Side-chain edits in a minibinder against a HIT domain-containing protein

The target was a HIT domain-containing protein from Burkholderiales, and the sequence used may represent one domain of it.

Target sequence: MADMACPLCAEDGGALIWRGERLRVIRAQEAGFPALYRVVWNAHVAEFSDLSAAERAHCMESVTVVEQVLREHLAPTKVNIAALGNMVPHLHWHVIARFGWDSHFPSPVWAPAQRPSPAAQEDAVRALLPGLEAALRLRLAELPLP

Starting binder, a 71-residue minibinder: GEEEFKEEMIRVAGELHQALLEEADRLASPSDSYEERQERRAAIARTVIQASKAGDLEGLEEALREARRRQ

This is the structural model for those sequences.
């Protein structure tokens, strides 16, 4: 059920990478993190256990595809996967390529920065995003519908 | 200026990345495992990021020319 006061109901939530029947993948515009993706459930559902078992599996397979593509194309030190929702109670998973050189490593991206953002390395990651996102669209389209 | 240089670095790095991925796909064996293919792609990403970190546009352009010559 849509809630037009919810920004993830009203808008895509970022740069739209791929939209499926039940969920979409967007890239967030976050300073210091050029490869921060979100898997967003299309309907306004606040809690993961409100989804059916098949829907939960589809969600997690989609998150897995995003992680795999990030690993394949960017070789990050680690991928972070998180679902919070305190600010926007609409199911979304952050899937974030993390690098030992990023401004927050090893802390979460919402913690205080530990070092300046290294612009050249961030720009190099940005250069790889078009190829990564093309691969992501192909892989997500291959997933079976729930 | 500085924005133009940065944009050109990003463009060339992205083109190099694509050229190297296409080469790796062309040279891959049908018997290669998923993990072997993944490691090659990761090595390519590391190479492009390393080359871009130096801020050496001429070096990136030479690498791109070399990769395209092999196509």
């Amino acid at each position: 059920m849509a809630d037009m006061a919810c920004p993830l109901c009203a808008e895509d939530g970022g740069a739209l990478i791929w939209r499926g029947e039940r969920l979409r993948v967007i890239r967030a515009q976050e300073a210091g993190f050029p490869a921060l993706y979100r898997v967003v459930w299309n309907a306004h559902v606040a809690e993961f256990s409100d989804l059916s078992a098949a829907e939960r599996a589809h969600c997690m397979e989609s998150v897995t595809v995003v992680e795999q593509v990030l690993r394949e194309h960017l070789a990050p030190t680690k991928v972070n996967i998180a679902a919070l929702g305190n600010m926007v109670p609409h199911l979304h998973w952050h899937v974030i390529a993390r690098f030992g050189w990023d401004s927050h490593f090893p802390s979460p991206v919402w913690a205080p920065a530990q070092r300046p953002s290294p612009a050249a390395q961030e720009d190099a990651v940005r250069a790889l995003l078009p190829g990564l996102e093309a691969a992501l669209r192909l892989r997500l389209a291959e997933l079976p519908l729930p | 200026g500085e924005e133009e240089f940065k944009e050109e670095m990003i463009r060339v790095a992205g083109e190099l990345h694509q050229a190297l991925l296409e080469e790796a796909d062309r040279l891959a064996s049908p018997s290669d495992s998923y993990e072997e293919r993944q490691e090659r792609r990761a090595a390519i990403a590391r190479t492009v990021i390393q080359a871009s970190k130096a801020g050496d546009l001429e070096g990136l352009e030479e690498a791109l020319r070399e990769a395209r010559r092999r196509q």

The site comprised two largely helical stretches of the target, Gln68 to Ala75 and Ala120 to Leu132. Each binder variant was made from the best design so far, called the running best, and compared with it. All structures described here, and all gains, losses and ties in binding, were computed rather than measured.

The first variant, H17T, had a predicted effect that was unfavorable for binding. It replaced a histidine in binder helix 1 with a short, beta-branched threonine. Neither this variant nor the starting design could be placed reliably on the target, so no contacts explained the difference. His17 was retained.

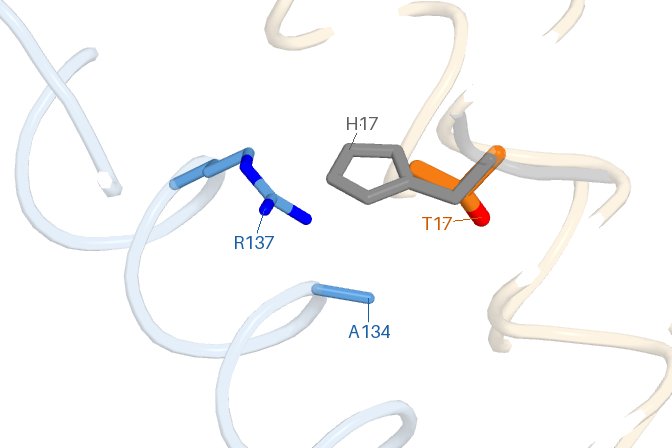
H17T near target Ala134 and Arg137, with the old binder laid onto the new pose; the old side chain is gray, the new one orange and target residues blue. Dashes in these pictures mark polar contacts in a single prediction; only those that persist from model to model count as bonds in the text.

I10Y, also in helix 1, was predicted to enhance binding. Where the isoleucine design had no dependable placement, binder Tyr10 lay against target Asp123 and Ala127. The ring may have supplied useful surface, or the helix may have benefited from losing a beta-branched residue. This variant became the running best.

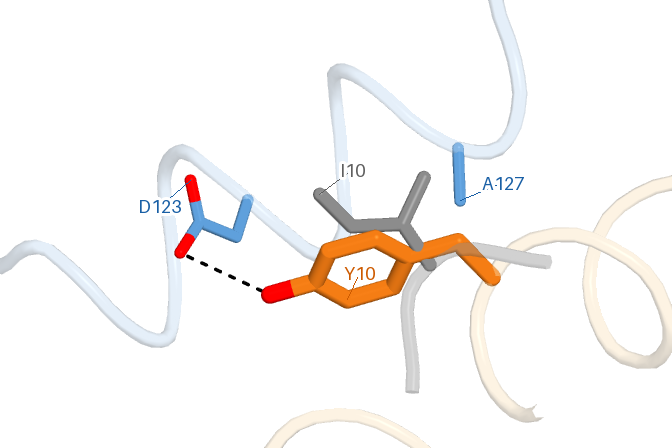
I10Y beside target Asp123 and Ala127.

L21Y made the binder far inferior to the running best in modelled binding. Leu21 of binder helix 1 had rested against target His73, and with tyrosine there the complex was no longer well defined. A longer, rigid side chain with a polar tip probably did not fit the space that leucine occupied. The edit was dropped.

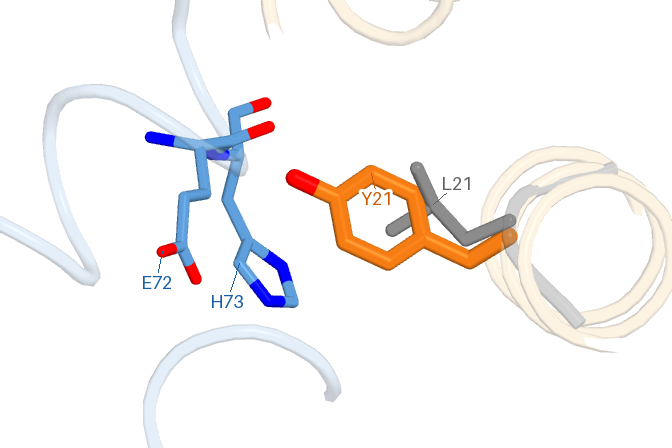
L21Y laid onto the earlier design's pose, with target Glu72 and His73.

The expected effect of G14L/Y34F/K53R on affinity was strongly detrimental. Binder Gly14 had grazed target Ala127, while in helix 2 Tyr34 had brushed target Arg71 and Glu72, and Lys53 had leaned on target Gln121. The variant had no reliable placement and was set aside. Added bulk at 14, the missing hydroxyl at 34 or the broader charged group at 53 could each have been responsible.

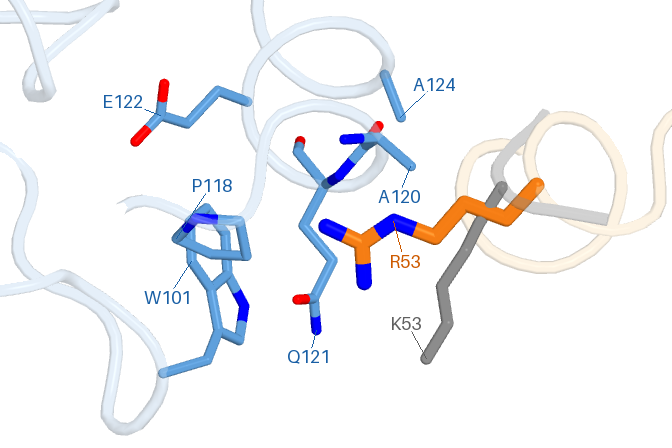
K53R laid onto the earlier design's pose, with target Trp101, Ala120, Gln121 and Ala124 nearby.

Q38R, in helix 2, was computed to be about neutral for binding. Binder Gln38 had packed against target Arg71 and hydrogen-bonded to its backbone. Arginine gave up that bond and brought a positive charge close to Arg71, but its packing extended to target Glu72. These changes may have roughly cancelled, and the running best kept glutamine.

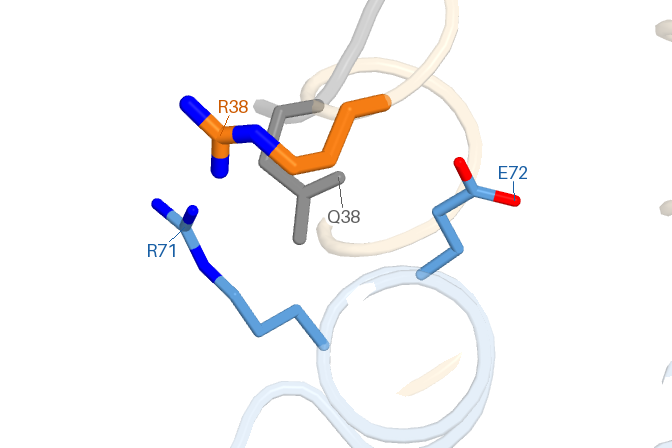
Q38R beside target Arg71 and Glu72.

The prediction for K53V was that it greatly enhanced binding. Binder Lys53 had contacted target Gln121, whereas valine met both Ala120 and Gln121. Elsewhere, binder Gln38 lost its packing against target Arg71. A compact nonpolar group plausibly sat against this end of the target helix at less cost than a flexible, charged lysine. The edit was carried forward.

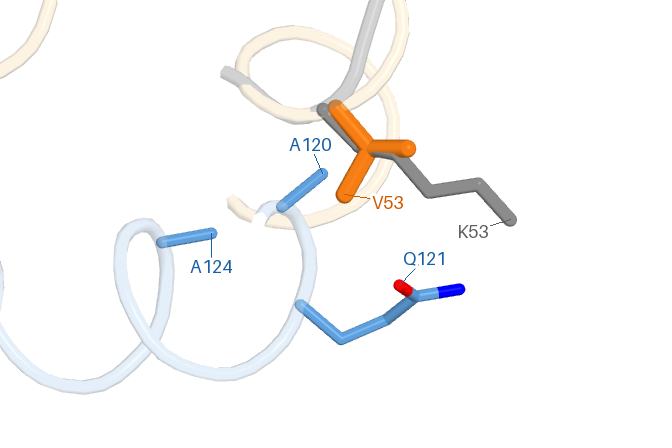
K53V with target Ala120, Gln121 and Ala124.

In terms of predicted binding, I49F left the binder far inferior to the running best. Ile49 of binder helix 2 had made a hydrophobic contact with target Leu128, and the phenylalanine variant found no convincing position on the target. Both side chains are nonpolar, so the size or shape of the ring was the likelier problem. Isoleucine stayed.

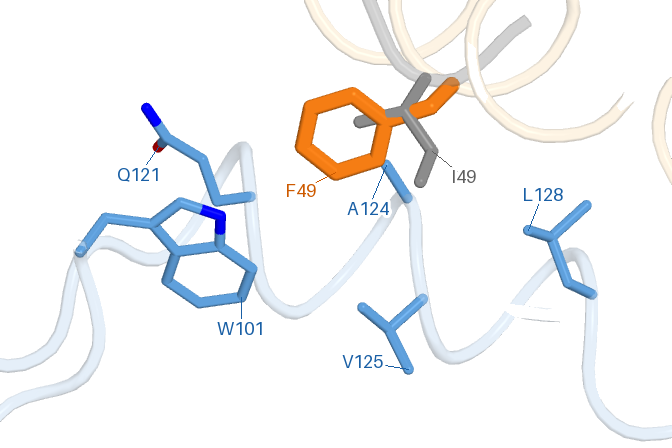
I49F among target Trp101, Gln121, Ala124, Val125 and Leu128.

The computed effect of Q38R/R41K/I49L on affinity was beneficial. Binder Leu49 reached target Ala124 and Val125 as well as Leu128, Lys41 kept the contact that arginine had made with target Glu72, and Arg38 again lay against target Arg71 and Glu72. Binder Tyr34 and Ala42 gained contacts with target Gln68 and Ala75, respectively, while binder Gln18 lost a hydrogen bond to target His73. Leucine's fuller fit to the nonpolar patch was a plausible cause, but its share could not be separated from the others. All three edits entered the running best.

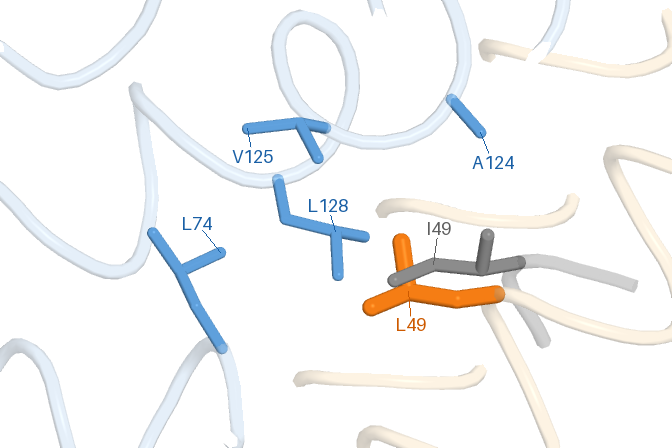
I49L with target Leu74, Ala124, Val125 and Leu128.

L49F was predicted to be unfavorable for binding. Binder Phe49 kept leucine's contacts with target Ala124 and Val125 and added Trp101 and Gln121, but lost Leu128. Phenylalanine had now fared worse than both aliphatic residues, suggesting that fitting this patch mattered more than touching additional neighbors. Leucine was retained.

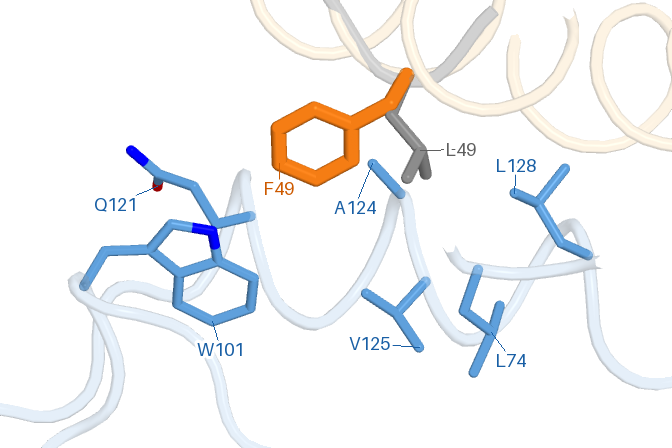
L49F among target Leu74, Trp101, Gln121, Ala124, Val125 and Leu128.

H17S/R38I/S52D was expected to reduce binding sharply. Binder His17 had hydrogen-bonded to the backbone of target His73 and packed against His73 and Leu128. Binder Arg38 had lain along target Arg71 and Glu72, and binder Ser52 against target Ala124. The variant gave no trustworthy complex and was discarded. Serine may have been too short to replace histidine, and aspartate may have been repelled by target Asp123, but no edit was isolated.

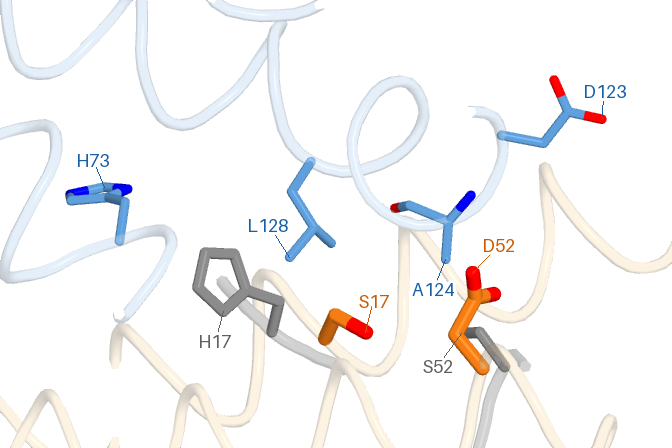
H17S and S52D laid onto the earlier design's pose, with target His73, Asp123, Ala124 and Leu128.

G14M put the binder about on par with the running best in modelled binding. Gly14 of binder helix 1 had only skimmed target Ala127 and Leu128, and methionine reached target Pro130 instead. Binder Leu49 gained a contact with target Leu74, but binder Gln18 and Ser52 lost theirs with target Gly131 and Ala124. The long side chain apparently traded one set of contacts for another, and it was not adopted.

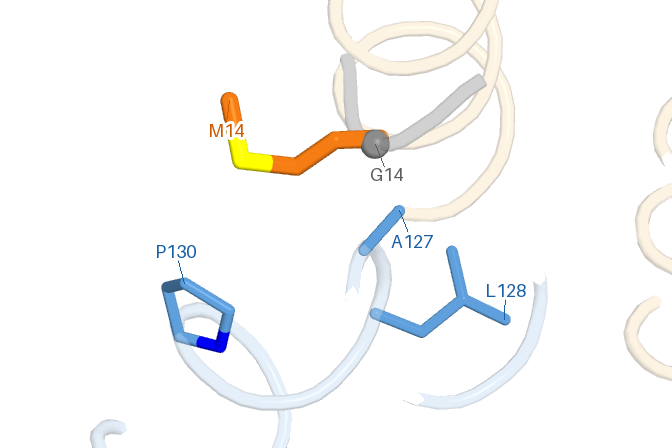
G14M with target Ala127, Leu128 and Pro130.

For Y10A, essentially no effect on affinity was expected. Binder Tyr10 had covered target Asp123, Ala124 and Ala127, while alanine touched only Ala127. The ring thus seemed dispensable in this background. The earlier gain from I10Y may have come from removing isoleucine, or the edits since made in helix 2 may have lessened the need for tyrosine. The running best kept Tyr10.

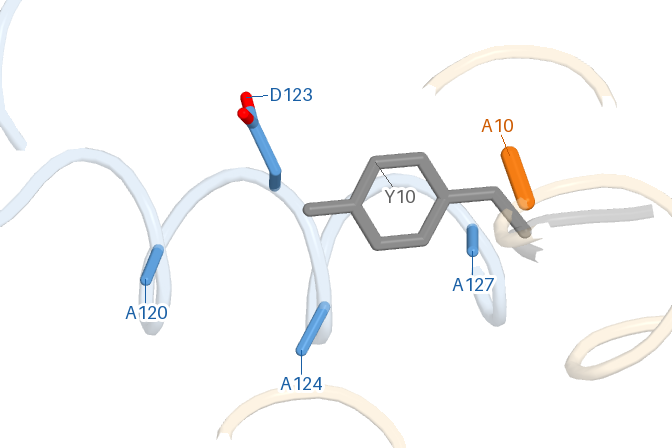
Y10A with target Ala120, Asp123, Ala124 and Ala127.

Y10P/L49I/V53L had a computed effect that was highly unfavorable for binding. Binder Pro10 scarcely reached target Ala127, Ile49 held only target Leu128, and Leu53 met target Ala120 as well as Gln121. Binder Gln18 and Ser52 lost their packing. Since alanine had been tolerated at 10, any harm from proline more likely came from disturbing the helix than from losing the ring. Reduced packing at 49 or extra length at 53 could also have contributed, and none of the edits was kept.

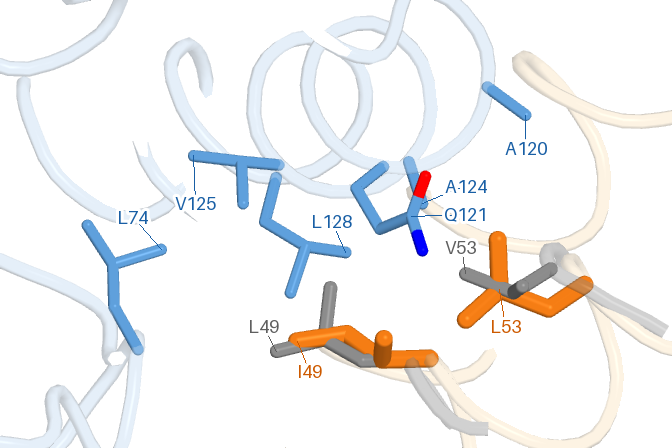
L49I and V53L with target Leu74, Ala120, Gln121, Ala124, Val125 and Leu128.

Q18Y/A42R/S52V was predicted to reduce binding greatly. Binder Gln18, Ala42 and Ser52 had contacted target Gly131, Ala75 and Ala124, respectively, and after the edits the binder's position became uncertain. Contacts between small residues bring backbones close together, so arginine at 42 may have lacked room, although the other two edits could not be excluded. The running best was unchanged.

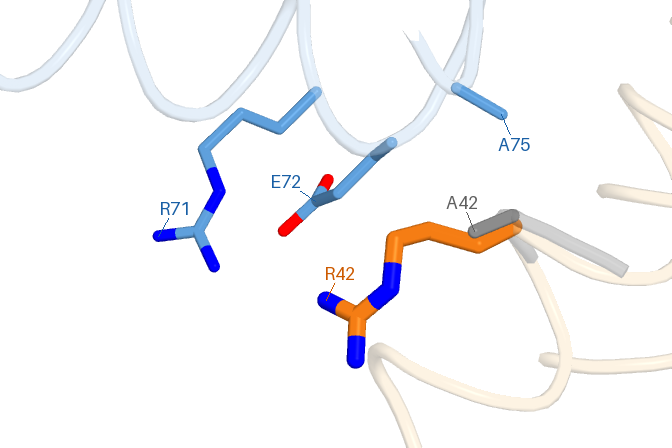
A42R beside target Arg71, Glu72 and Ala75.

With S52F, predicted binding was roughly level with that of the running best. Ser52 of binder helix 2 had touched target Ala124, and phenylalanine spread over Asp123, Ala124 and Ala127. Binder Tyr10 also gained a hydrogen bond to target Asp123 and a contact with target Arg126. There appeared to be room for a ring, but the contacts did not explain why it brought no benefit. Serine stayed.

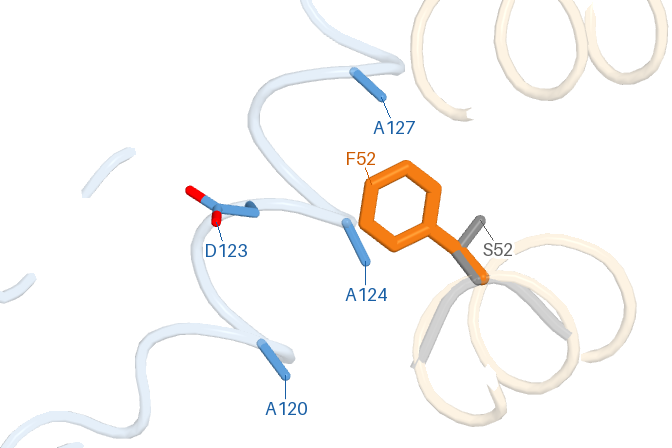
S52F with target Ala120, Asp123, Ala124 and Ala127.

The modelled effect of Q18T/R38D/V53W on affinity was severely detrimental. Binder Thr18 lost the contact with target Gly131. Binder Asp38 replaced a like-charge pairing with a salt bridge to target Arg71, but sat close to the negative charge of target Glu72. Binder Trp53 extended from target Gln121 to Trp101 and Ala124 and hydrogen-bonded to the Gln121 backbone. Meanwhile binder Ala45 gained target His73, and binder Ala42 and Ser52 lost their contacts. Helix 2 may have been unseated despite the attractive new bonds, though no single edit could be blamed. The variant was dropped.

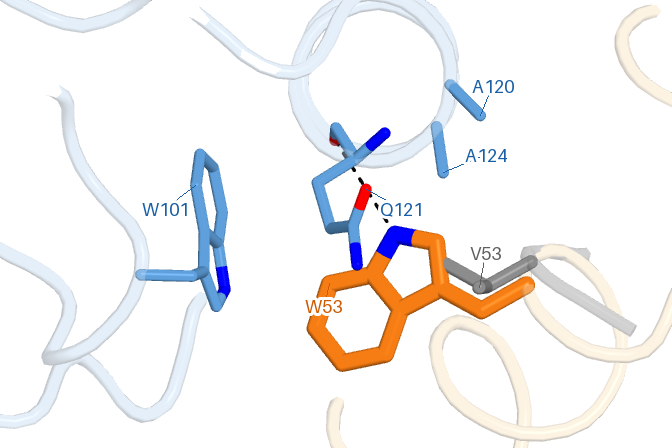
V53W with target Trp101, Ala120, Gln121 and Ala124.

Y34N was computed to be unfavorable for binding. Tyr34 of binder helix 2 had rested on target Gln68 and hydrogen-bonded to target Glu72, whereas asparagine made no lasting contact. An amide can also form hydrogen bonds, but it was probably too short to span this gap. Tyrosine was retained.

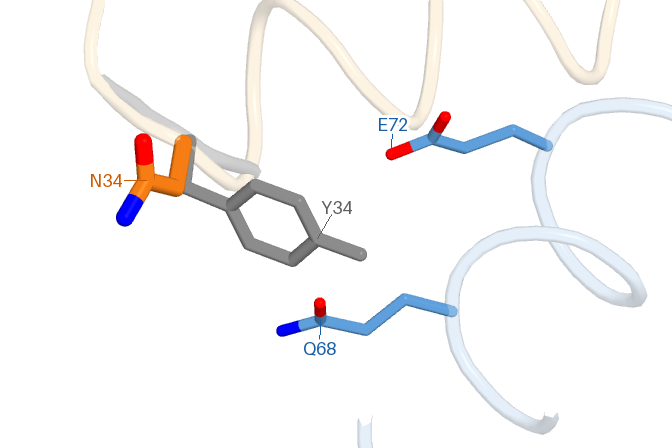
Y34N with target Gln68 and Glu72.

L49S was predicted to reduce binding by a large margin. Binder Leu49 had packed against target Ala124, Val125 and Leu128, while serine made only glancing contact with Ala124 and Leu128. Binder Tyr34 also lost its packing against target Gln68. A small polar side chain presumably left the hydrophobic patch poorly covered, and the edit was rejected.

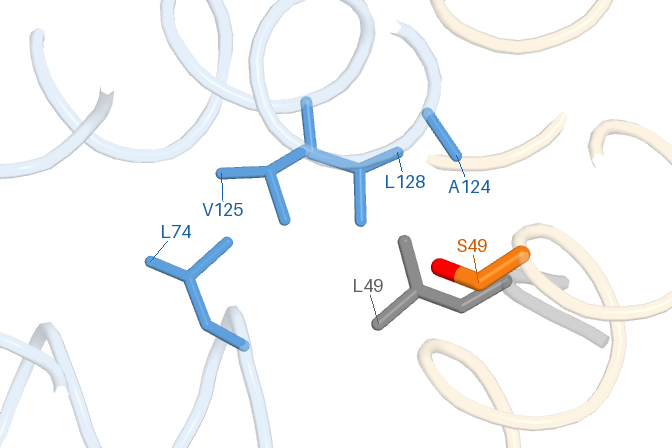
L49S with target Leu74, Ala124, Val125 and Leu128.

The best design of the series was I10Y/Q38R/R41K/I49L/K53V. It ranked far above the starting design in predicted binding, and its interface was modelled with confidence.

Its sequence: GEEEFKEEMYRVAGELHQALLEEADRLASPSDSYEERRERKAAIARTVLQASVAGDLEGLEEALREARRRQ

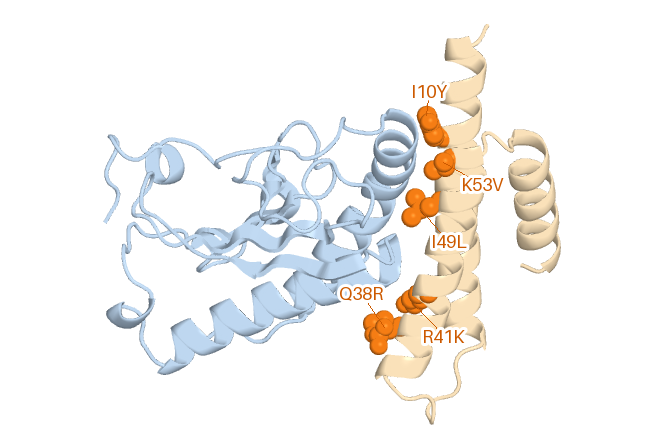
The whole final complex, with the target pale blue, the binder pale orange and the side chains that differ from the start as orange spheres.

Taken together, the predictions favored well-fitted aliphatic side chains on binder helix 2: leucine at 49 against target Ala124, Val125 and Leu128, and valine at 53 against target Gln121. Earlier in that helix they favored tyrosine at 34, long enough to reach target Gln68 and Glu72. Binder Arg38 and Lys41 lay against target Glu72, although neither was shown to help alone, and the small binder residues Ala42 and Ala45 sat against target Ala75 and Leu74. On helix 1, the predictions favored keeping His17 and Leu21 against target His73, with binder Gln18 beside target Gly131. Binder positions 10, 14 and 52 were more permissive, accepting alanine, methionine and phenylalanine, respectively, with little predicted change.

The predictions argued against phenylalanine or serine at binder position 49, lysine at 53, tyrosine at 21, threonine at 17 and asparagine at 34. Proline at 10, arginine at 42, aspartate at 52 and tryptophan at 53 were suspect as well, but had appeared only alongside other edits. On this target, the predictions favored side chains that matched the local shape and polarity over those that simply made more contacts.